# Reading a minibinder interface on RimM

The target was RimM, a gammaproteobacterial protein that helps the small ribosomal subunit mature.

Target sequence: MLKKHLLKKHQPKKLLLRKLLLRKHLLKKLNQKKRKISNINNIPVAKFGKTHGLKGEIKVISYCDPLENILTFSNFFLEDKSPLKIRFVSTSKSFIAKIESIDSIEDAKAFVNKEIFVPIEEIRQDDDAIYWNDLIGCDVIDQNSKLLGKIYKLENHGASDLIFIKTNQEDIIIPLEDQFLGKFDIEANVLNVNWE

The binder was a helical minibinder of 77 residues.

Starting sequence: MSADELLERALEEVLEELARVEGDEERRDELIREFLVEHVGGDPEIREAFKRRMRERRKRGPPRNPMEFIRGLDRER

Modelled complex:
């Protein structure tokens, strides 16, 4: 997901996207008792470029980081919330899409420069996703219910992120990997780990 | 053939291609991108199977994105 990139404090657009993702979680709780909310929280993820070929294909300029994340989305919309049924059809170095029922260059021209939106739910792939900002300040408890300390920073060191835990003695450094991770309880501010 | 079986076969194929391309990270990324466009971007059932595979890597943490998922599979071979 966007965890590490969203923690870079020098890019306001990425910070805004993280805030939108957190807002989605709150809206999900509000909607448990209500009608399904459709298209209320769509966000732009790309725009259409120039037409491609004579059979209605069209270039897609991804806003995603990395660009290829756009390939994982399923529910696309225009800004006016009109649904788009598209699939990607080219293996070239740019993304080329086919819009359902758009089979001529003339019809594809109507889409040039229009932005492409997805529901914010497609940006969050897992409700259990762990964000760096949510971890800082949390207590860390091992598999024996022993309090190890508090998380005070995270750093990326190549293959995995490292969590730094402040203790009364020496700091503990634990890689953020499956073999060490247990349940994260955001309401209690507790990260459970398996650490020996 | 199910989407899971089709995905598994396509993954085996791209991983074999990656094994034959040494020291050229640009070409390796192109191969991964071509796989993603063809199978994940082009077929909704394969896309959902692919996303399930990404989520199910609990022992190593979910991969950050589809490019890193494939790179991870390649490193493990």

The site combined a helical stretch of the target (E68, N69, L71 and T72), its flanking loops (P66, F73 and S74) and neighbouring strands (R87 to T91, and F95). The binder approached it with helices 2, 3 and 4. Both chains had an E68 and a P66, so watch which chain is meant.

All structures and binding outcomes here were computed, and none was measured. Each variant was built on the parent, the best design up to that point, and compared with it.

## 1. L36Y

Binder L36, in helix 2, rested against target E68. Changing it to tyrosine was predicted to weaken binding greatly, and the starting design remained the parent.

The variant had no reliable pose, so its contacts could not be read. Leucine can lie along the hydrocarbon part of a glutamate, and a larger, rigid ring may not have fitted that space.

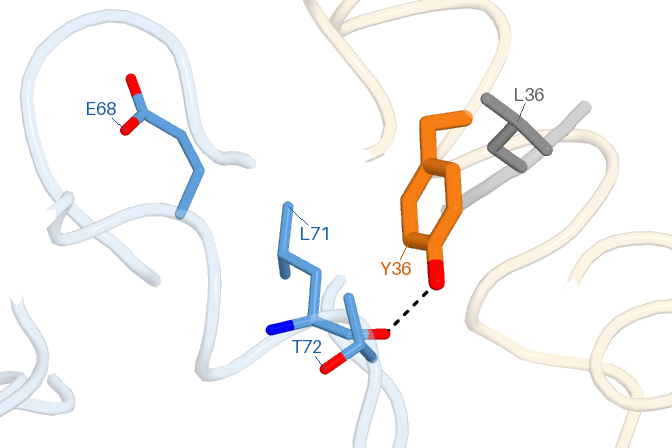
L36Y near target E68, L71 and T72, with the old side chain gray, the new one orange and target residues blue. Dashes in these pictures mark polar contacts in a single prediction; the text counts only contacts that most of the models share.

## 2. P63W

Binder P63, in the loop before helix 4, had no consistent contact with the target. With tryptophan there, the modelled interaction got stronger, and this variant became the parent.

W63 found no lasting partner either, and binder E48 lost its hydrogen bond to target S74. The contacts did not explain the gain. Removing a proline frees the backbone, so a change in the loop's shape was one possibility.

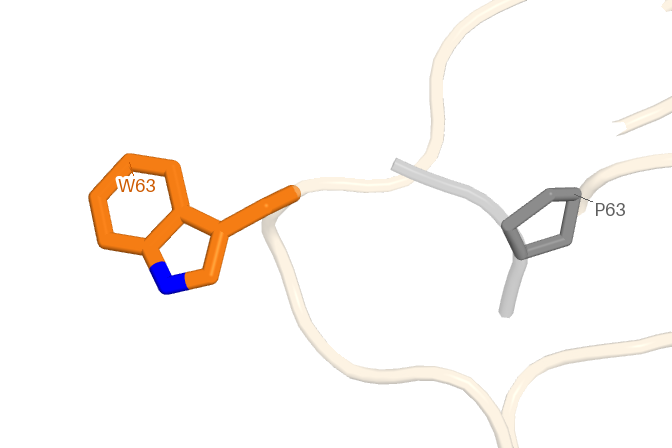
P63W with the old binder overlaid on the new pose and no target residue close enough to draw.

## 3. V14I + P62Y

Binder V14, in helix 1, did not engage the target, while loop residue P62 lay against target Y131. The variant scored above the parent, and both edits were carried forward.

The pose shifted, and neither I14 nor Y62 held a steady target contact. Giving up the Y131 contact was evidently tolerable. Isoleucine may have altered the binder's internal packing, or tyrosine its loop, but neither edit was tested alone.

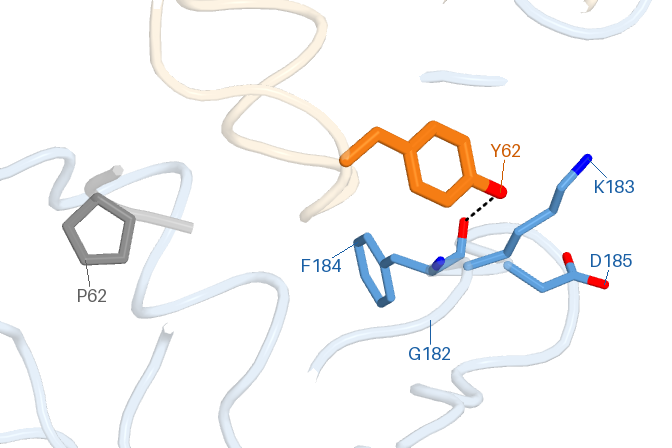
P62Y near target G182, K183, F184 and D185, with the old binder overlaid on the new pose.

## 4. R33S + R58K

Binder R33, in helix 2, formed a salt bridge with target E68 and leaned on T91 and F95. Binder R58, in helix 3, paired with target D128. Predicted binding fell sharply, and the edits were dropped.

S33 only grazed target E68, and K58 only grazed D128 and D178. The binder moved, bringing its V40 against target L71. Serine has neither arginine's reach nor its charge, and lysine keeps the charge but lacks the flat group that pairs well with a carboxylate. Losing the salt bridges probably mattered, though their shares could not be separated.

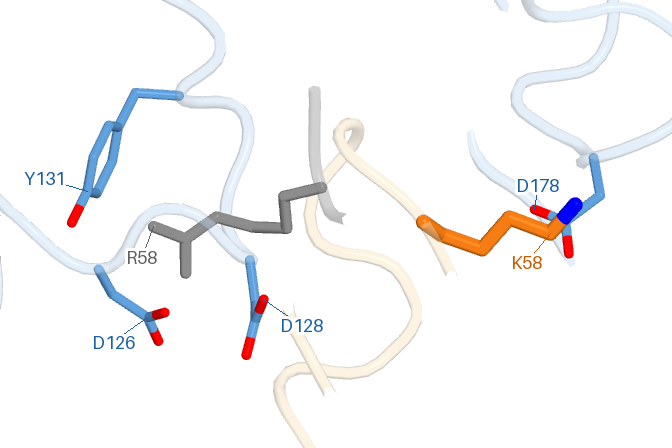
R58K with target D126, D128, Y131 and D178.

## 5. E76I

Binder E76, near the end of helix 4, had no regular partner on the target. The isoleucine variant scored below the parent and was set aside.

In a shifted pose, I76 lay against target E155 and N156. Binder Y62 also met target A129 and Y131 and made a backbone hydrogen bond with I130. Added contacts thus did not guarantee a better prediction. Isoleucine may have been poorly suited to its polar neighbours, or the new pose may have been less favorable overall.

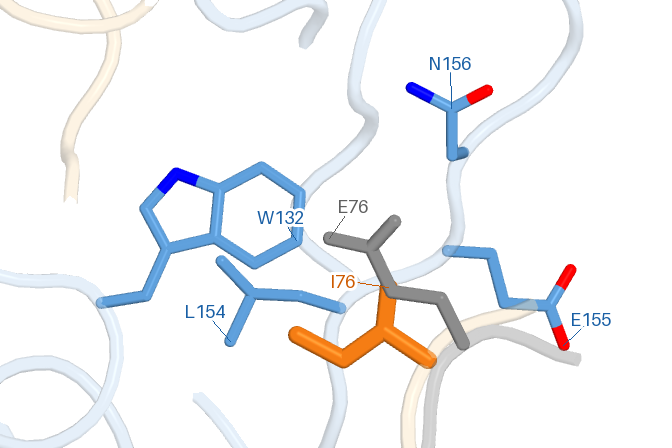
E76I near target W132, L154, E155 and N156, with the old binder overlaid on the new pose.

## 6. R47E + E48V + K59Y + P66A

Binder R47, in helix 3, hydrogen-bonded to target S74 and the backbone of L71 while lying against T72. In the same helix, E48 brushed target S74 and K59 had no steady contact. Binder P66, in helix 4, sat against target E68, N69 and T72. The modelled interaction became far weaker, so the parent stayed.

No dependable pose emerged. Glutamate cannot donate arginine's hydrogen bonds, and alanine offers less surface than proline. Either could have hurt, but the combined change left the cause open.

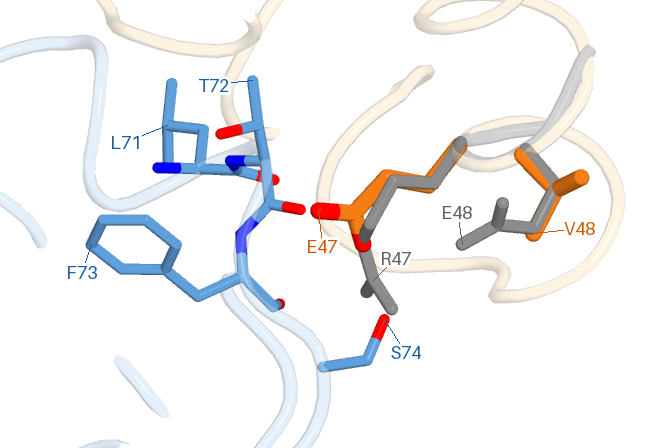
R47E + E48V overlaid on the parent's pose, near target L71, T72, F73 and S74.

## 7. G41N + K59R + R64L + E68D

Binder G41, in helix 2, made a backbone-to-backbone hydrogen bond with target F88. Loop residue R64 skimmed target L176, while binder K59 and binder E68, in helix 4, had no stable contacts. This combination scored far below the parent and was discarded.

N41 touched target F88 and hydrogen-bonded to its backbone, R59 gained a salt bridge with target D128, and L64 and D68 stayed unengaged. As the pose shifted, binder L36 reached target L71, but V37 lost target F95 and R47 lost its bond to the L71 backbone. Glycine permits a very close approach, so a side chain at position 41 may have displaced the helix, although that edit was not isolated.

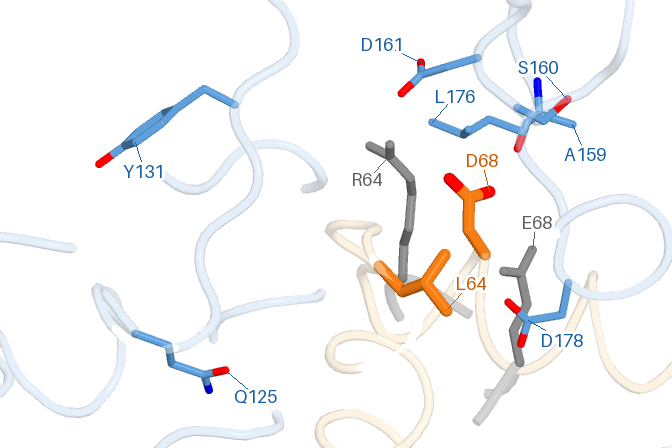
R64L + E68D with target Q125, Y131, D161, L176 and D178 among the residues drawn.

## 8. L36M + K51F

Binder L36 lay on target E68. Binder K51, in helix 3, ran alongside target T72 and hydrogen-bonded to its backbone. The pair of edits was predicted to weaken binding severely and was not kept.

The complex could not be placed with confidence. Phenylalanine has no side-chain donor to replace lysine's, and methionine differs from leucine in shape and flexibility. Either change may have disturbed the fit against the target's helical stretch.

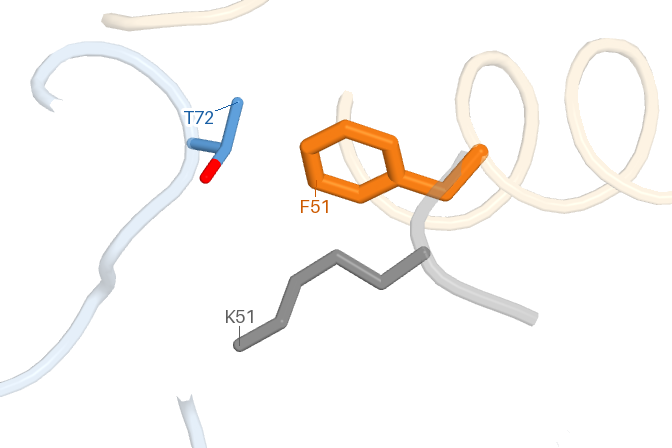
K51F beside target T72.

## 9. R47K + M67R

Binder R47 engaged target L71, T72 and S74, and binder M67, in helix 4, rested on target E68. The modelled interaction got much weaker, leaving the parent in place.

K47 kept the contact with target T72 and hydrogen-bonded to the backbones of L71 and F73, but missed S74. R67 hardly reached target P66 and E68, forming no salt bridge despite the nearby acid. The pose changed, with binder V40 moving from target T72 to L71 and binder R60 meeting W132. Positive charge alone may have been insufficient at position 47, or methionine's packing may have been the greater loss.

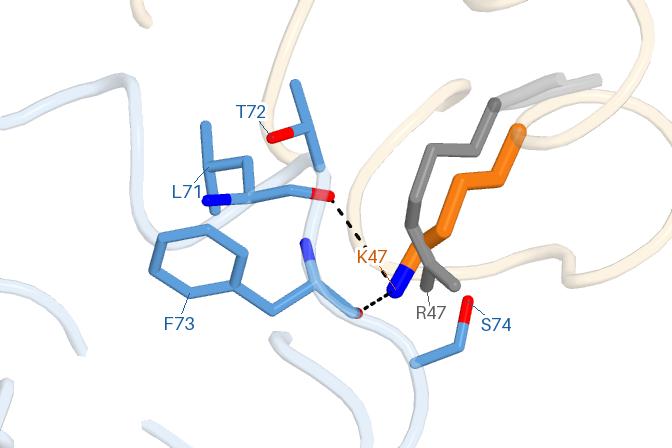
R47K with target L71, T72, F73 and S74.

## 10. N65Y + P66N

Binder N65, in the loop, touched target P66, and the binder's own P66 nestled against target E68, N69 and T72. The variant scored well below the parent and was abandoned.

No trustworthy pose was found. Proline often suits the start of a helix and presents a compact nonpolar ring. Asparagine may have given up those advantages, or tyrosine may have crowded the adjacent position.

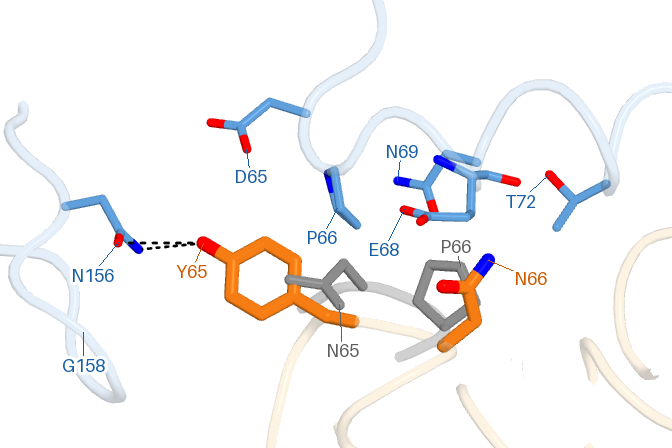
N65Y + P66N with target D65, P66, E68, N69 and T72 among the residues drawn.

## 11. K59L + G61Y

Neither binder K59, in helix 3, nor G61, in the following loop, held a steady target contact. These edits were predicted to weaken binding, and neither was retained.

In an altered pose, Y61 lay against target I130, W132 and L176, L59 just reached target D161, and binder R64 met Y131. The tyrosine had chemically suitable neighbours, so its contacts did not explain the decline. As in variant 5, reaching this separate patch brought no net benefit.

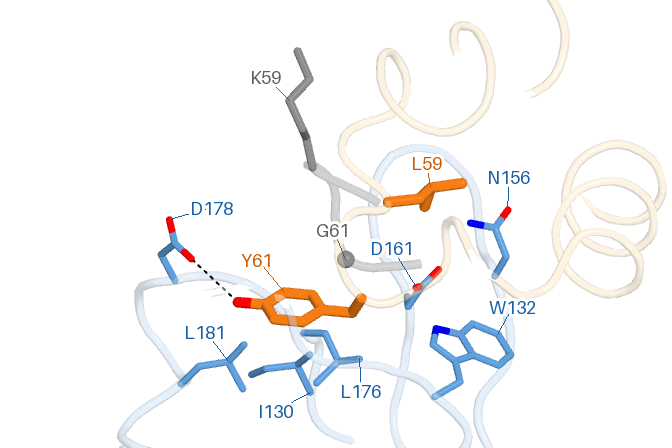
K59L + G61Y near target I130, W132, D161 and L176, with the old binder overlaid on the new pose.

## 12. L6E + E12R + K59E + E68D

Binder L6 and E12 were in helix 1, K59 in helix 3 and E68 in helix 4, all without consistent target contacts. The modelled interaction got stronger, and the variant became the parent with all four edits.

The pose shifted, but none of the new side chains engaged the target steadily. Redistributed charge may have acted indirectly, and no single edit could be credited. E68D had also appeared in variant 7, showing that an edit can belong to combinations with opposite outcomes.

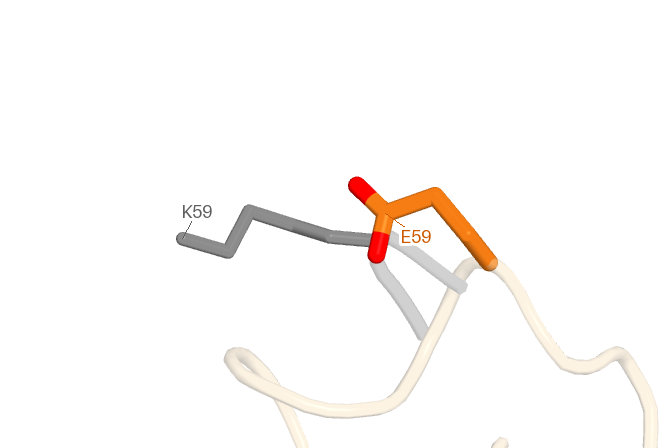
K59E with the old binder overlaid on the new pose and no target residue near enough to draw.

## 13. P66M

Binder P66 still sat against target E68, N69 and T72. Methionine in its place was predicted to weaken binding substantially, so proline stayed.

M66 kept target E68 and T72 but lost N69, and the shifted pose moved binder V40 from target T72 to L71. This single edit suggested that nonpolar character was not enough and that proline's compact, rigid shape mattered. That reading also fitted the alanine and asparagine replacements in variants 6 and 10.

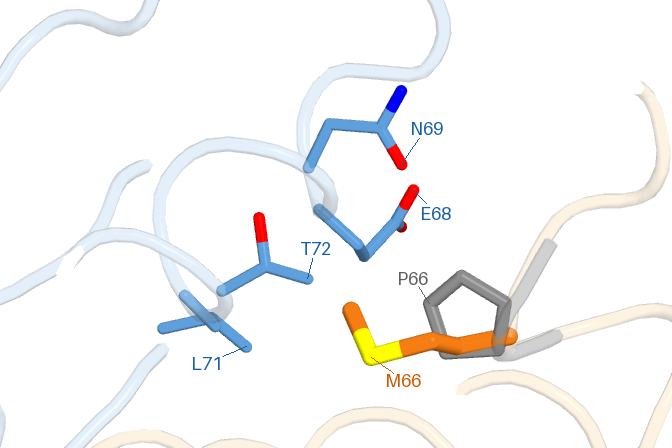
P66M near target E68, N69, L71 and T72, with the old binder overlaid on the new pose.

## 14. R47L + K51Y

Binder R47 hydrogen-bonded to target S74 and the L71 backbone, K51 did so to the T72 backbone, and both lay against T72. Their replacement scored far below the parent and was rejected.

The predicted pose was too uncertain to interpret. Leucine cannot donate a side-chain hydrogen bond, and tyrosine holds its donor on a rigid ring. The target's exposed backbone oxygens probably lost well-placed partners.

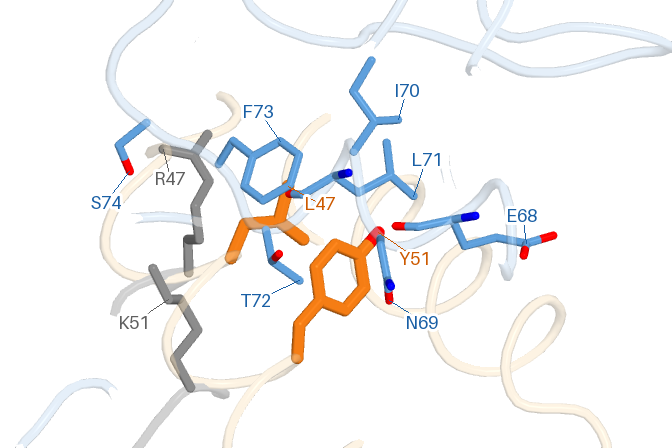
R47L + K51Y overlaid on the parent's pose, near target L71, T72, F73 and S74.

## 15. L36I + M67Y

Binder L36 and M67 both pressed against target E68, from helices 2 and 4. With these edits the modelled interaction weakened greatly, and the parent was unchanged.

No convincing pose remained. Isoleucine branches closer to the backbone than leucine, and tyrosine is bulkier than methionine. A close fit around target E68 would account for every result at position 36, although only L36Y was tested alone.

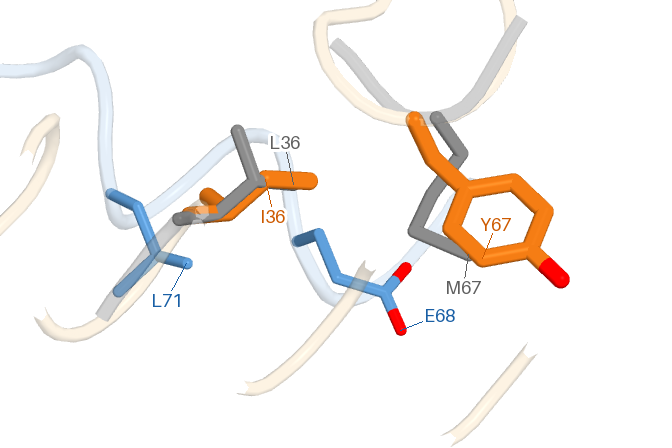
L36I + M67Y overlaid on the parent's pose, near target E68 and L71.

## 16. V37A + V40G + R47Y + R64E

In helix 2, binder V37 lay against target L71, F88 to T91 and F95, while V40 covered T72. Binder R47 engaged target L71, T72 and S74, and R64 grazed Q125. Predicted binding was far weaker, and the edits were not adopted.

The binder had no reliable placement. Shrinking the valines probably removed nonpolar packing, glycine may have loosened the helix, and tyrosine was unlikely to reproduce arginine's hydrogen bonds. These effects could not be disentangled.

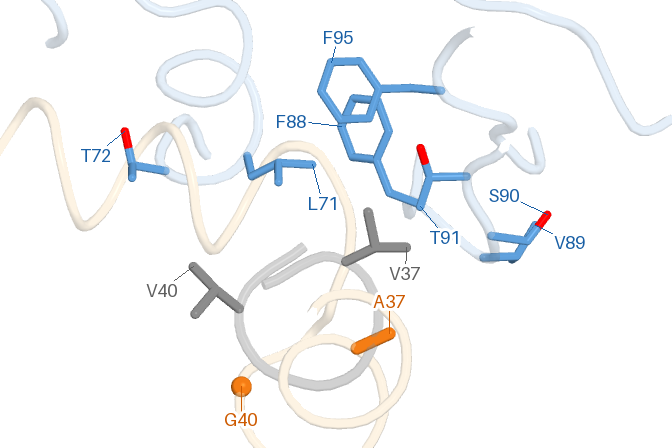
V37A + V40G overlaid on the parent's pose, with target L71, T72, F88, S90 and F95 among the residues drawn.

## The resulting design

Variant 12 was the best overall, carrying L6E + E12R + V14I + K59E + P62Y + P63W + E68D.

Final sequence: MSADEELERALREILEELARVEGDEERRDELIREFLVEHVGGDPEIREAFKRRMRERRERGYWRNPMDFIRGLDRER

It scored far above the starting design and had a confident predicted interface. None of its edited side chains made a steady target contact, so the gains appeared to be indirect.

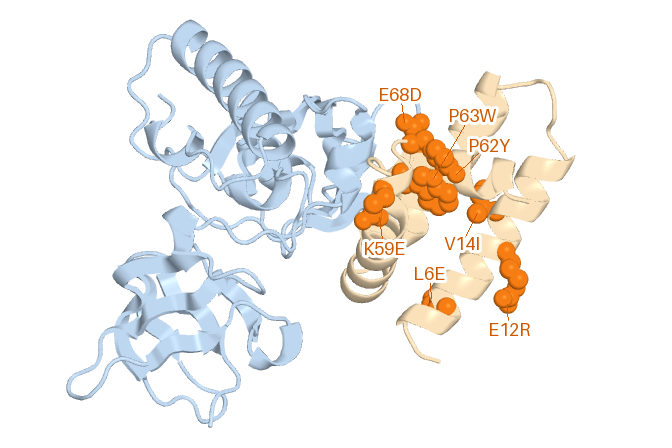
The final complex, with the target pale blue, the binder pale orange and side chains that differ from the start as orange spheres.

## What this target wants from a binder

The predictions favored keeping a closely fitted nonpolar center: binder V37 against target L71 and the F88 to F95 region, V40 on target T72, and L36 and M67 around target E68. Compact binder P66 met target E68, N69 and T72, N65 touched target P66, and G41 allowed a backbone hydrogen bond with target F88. The evidence was clearest for L36 and P66, each tested alone.

Around that center, the models favored long, basic side chains. Binder R47 and K51 supplied hydrogen bonds along target L71 to S74, and R33 paired with target E68. In the final pose, binder R55 and R58 also paired with target D127 and D126, respectively.

The predictions argued against adding aromatic bulk to this center, trimming its valines or replacing its hydrogen-bond donors, though most such edits came in combinations. New nonpolar contacts near target W132 or E155 did not pay off either. The favored changes lay outside the main contact patch and left its side chains intact.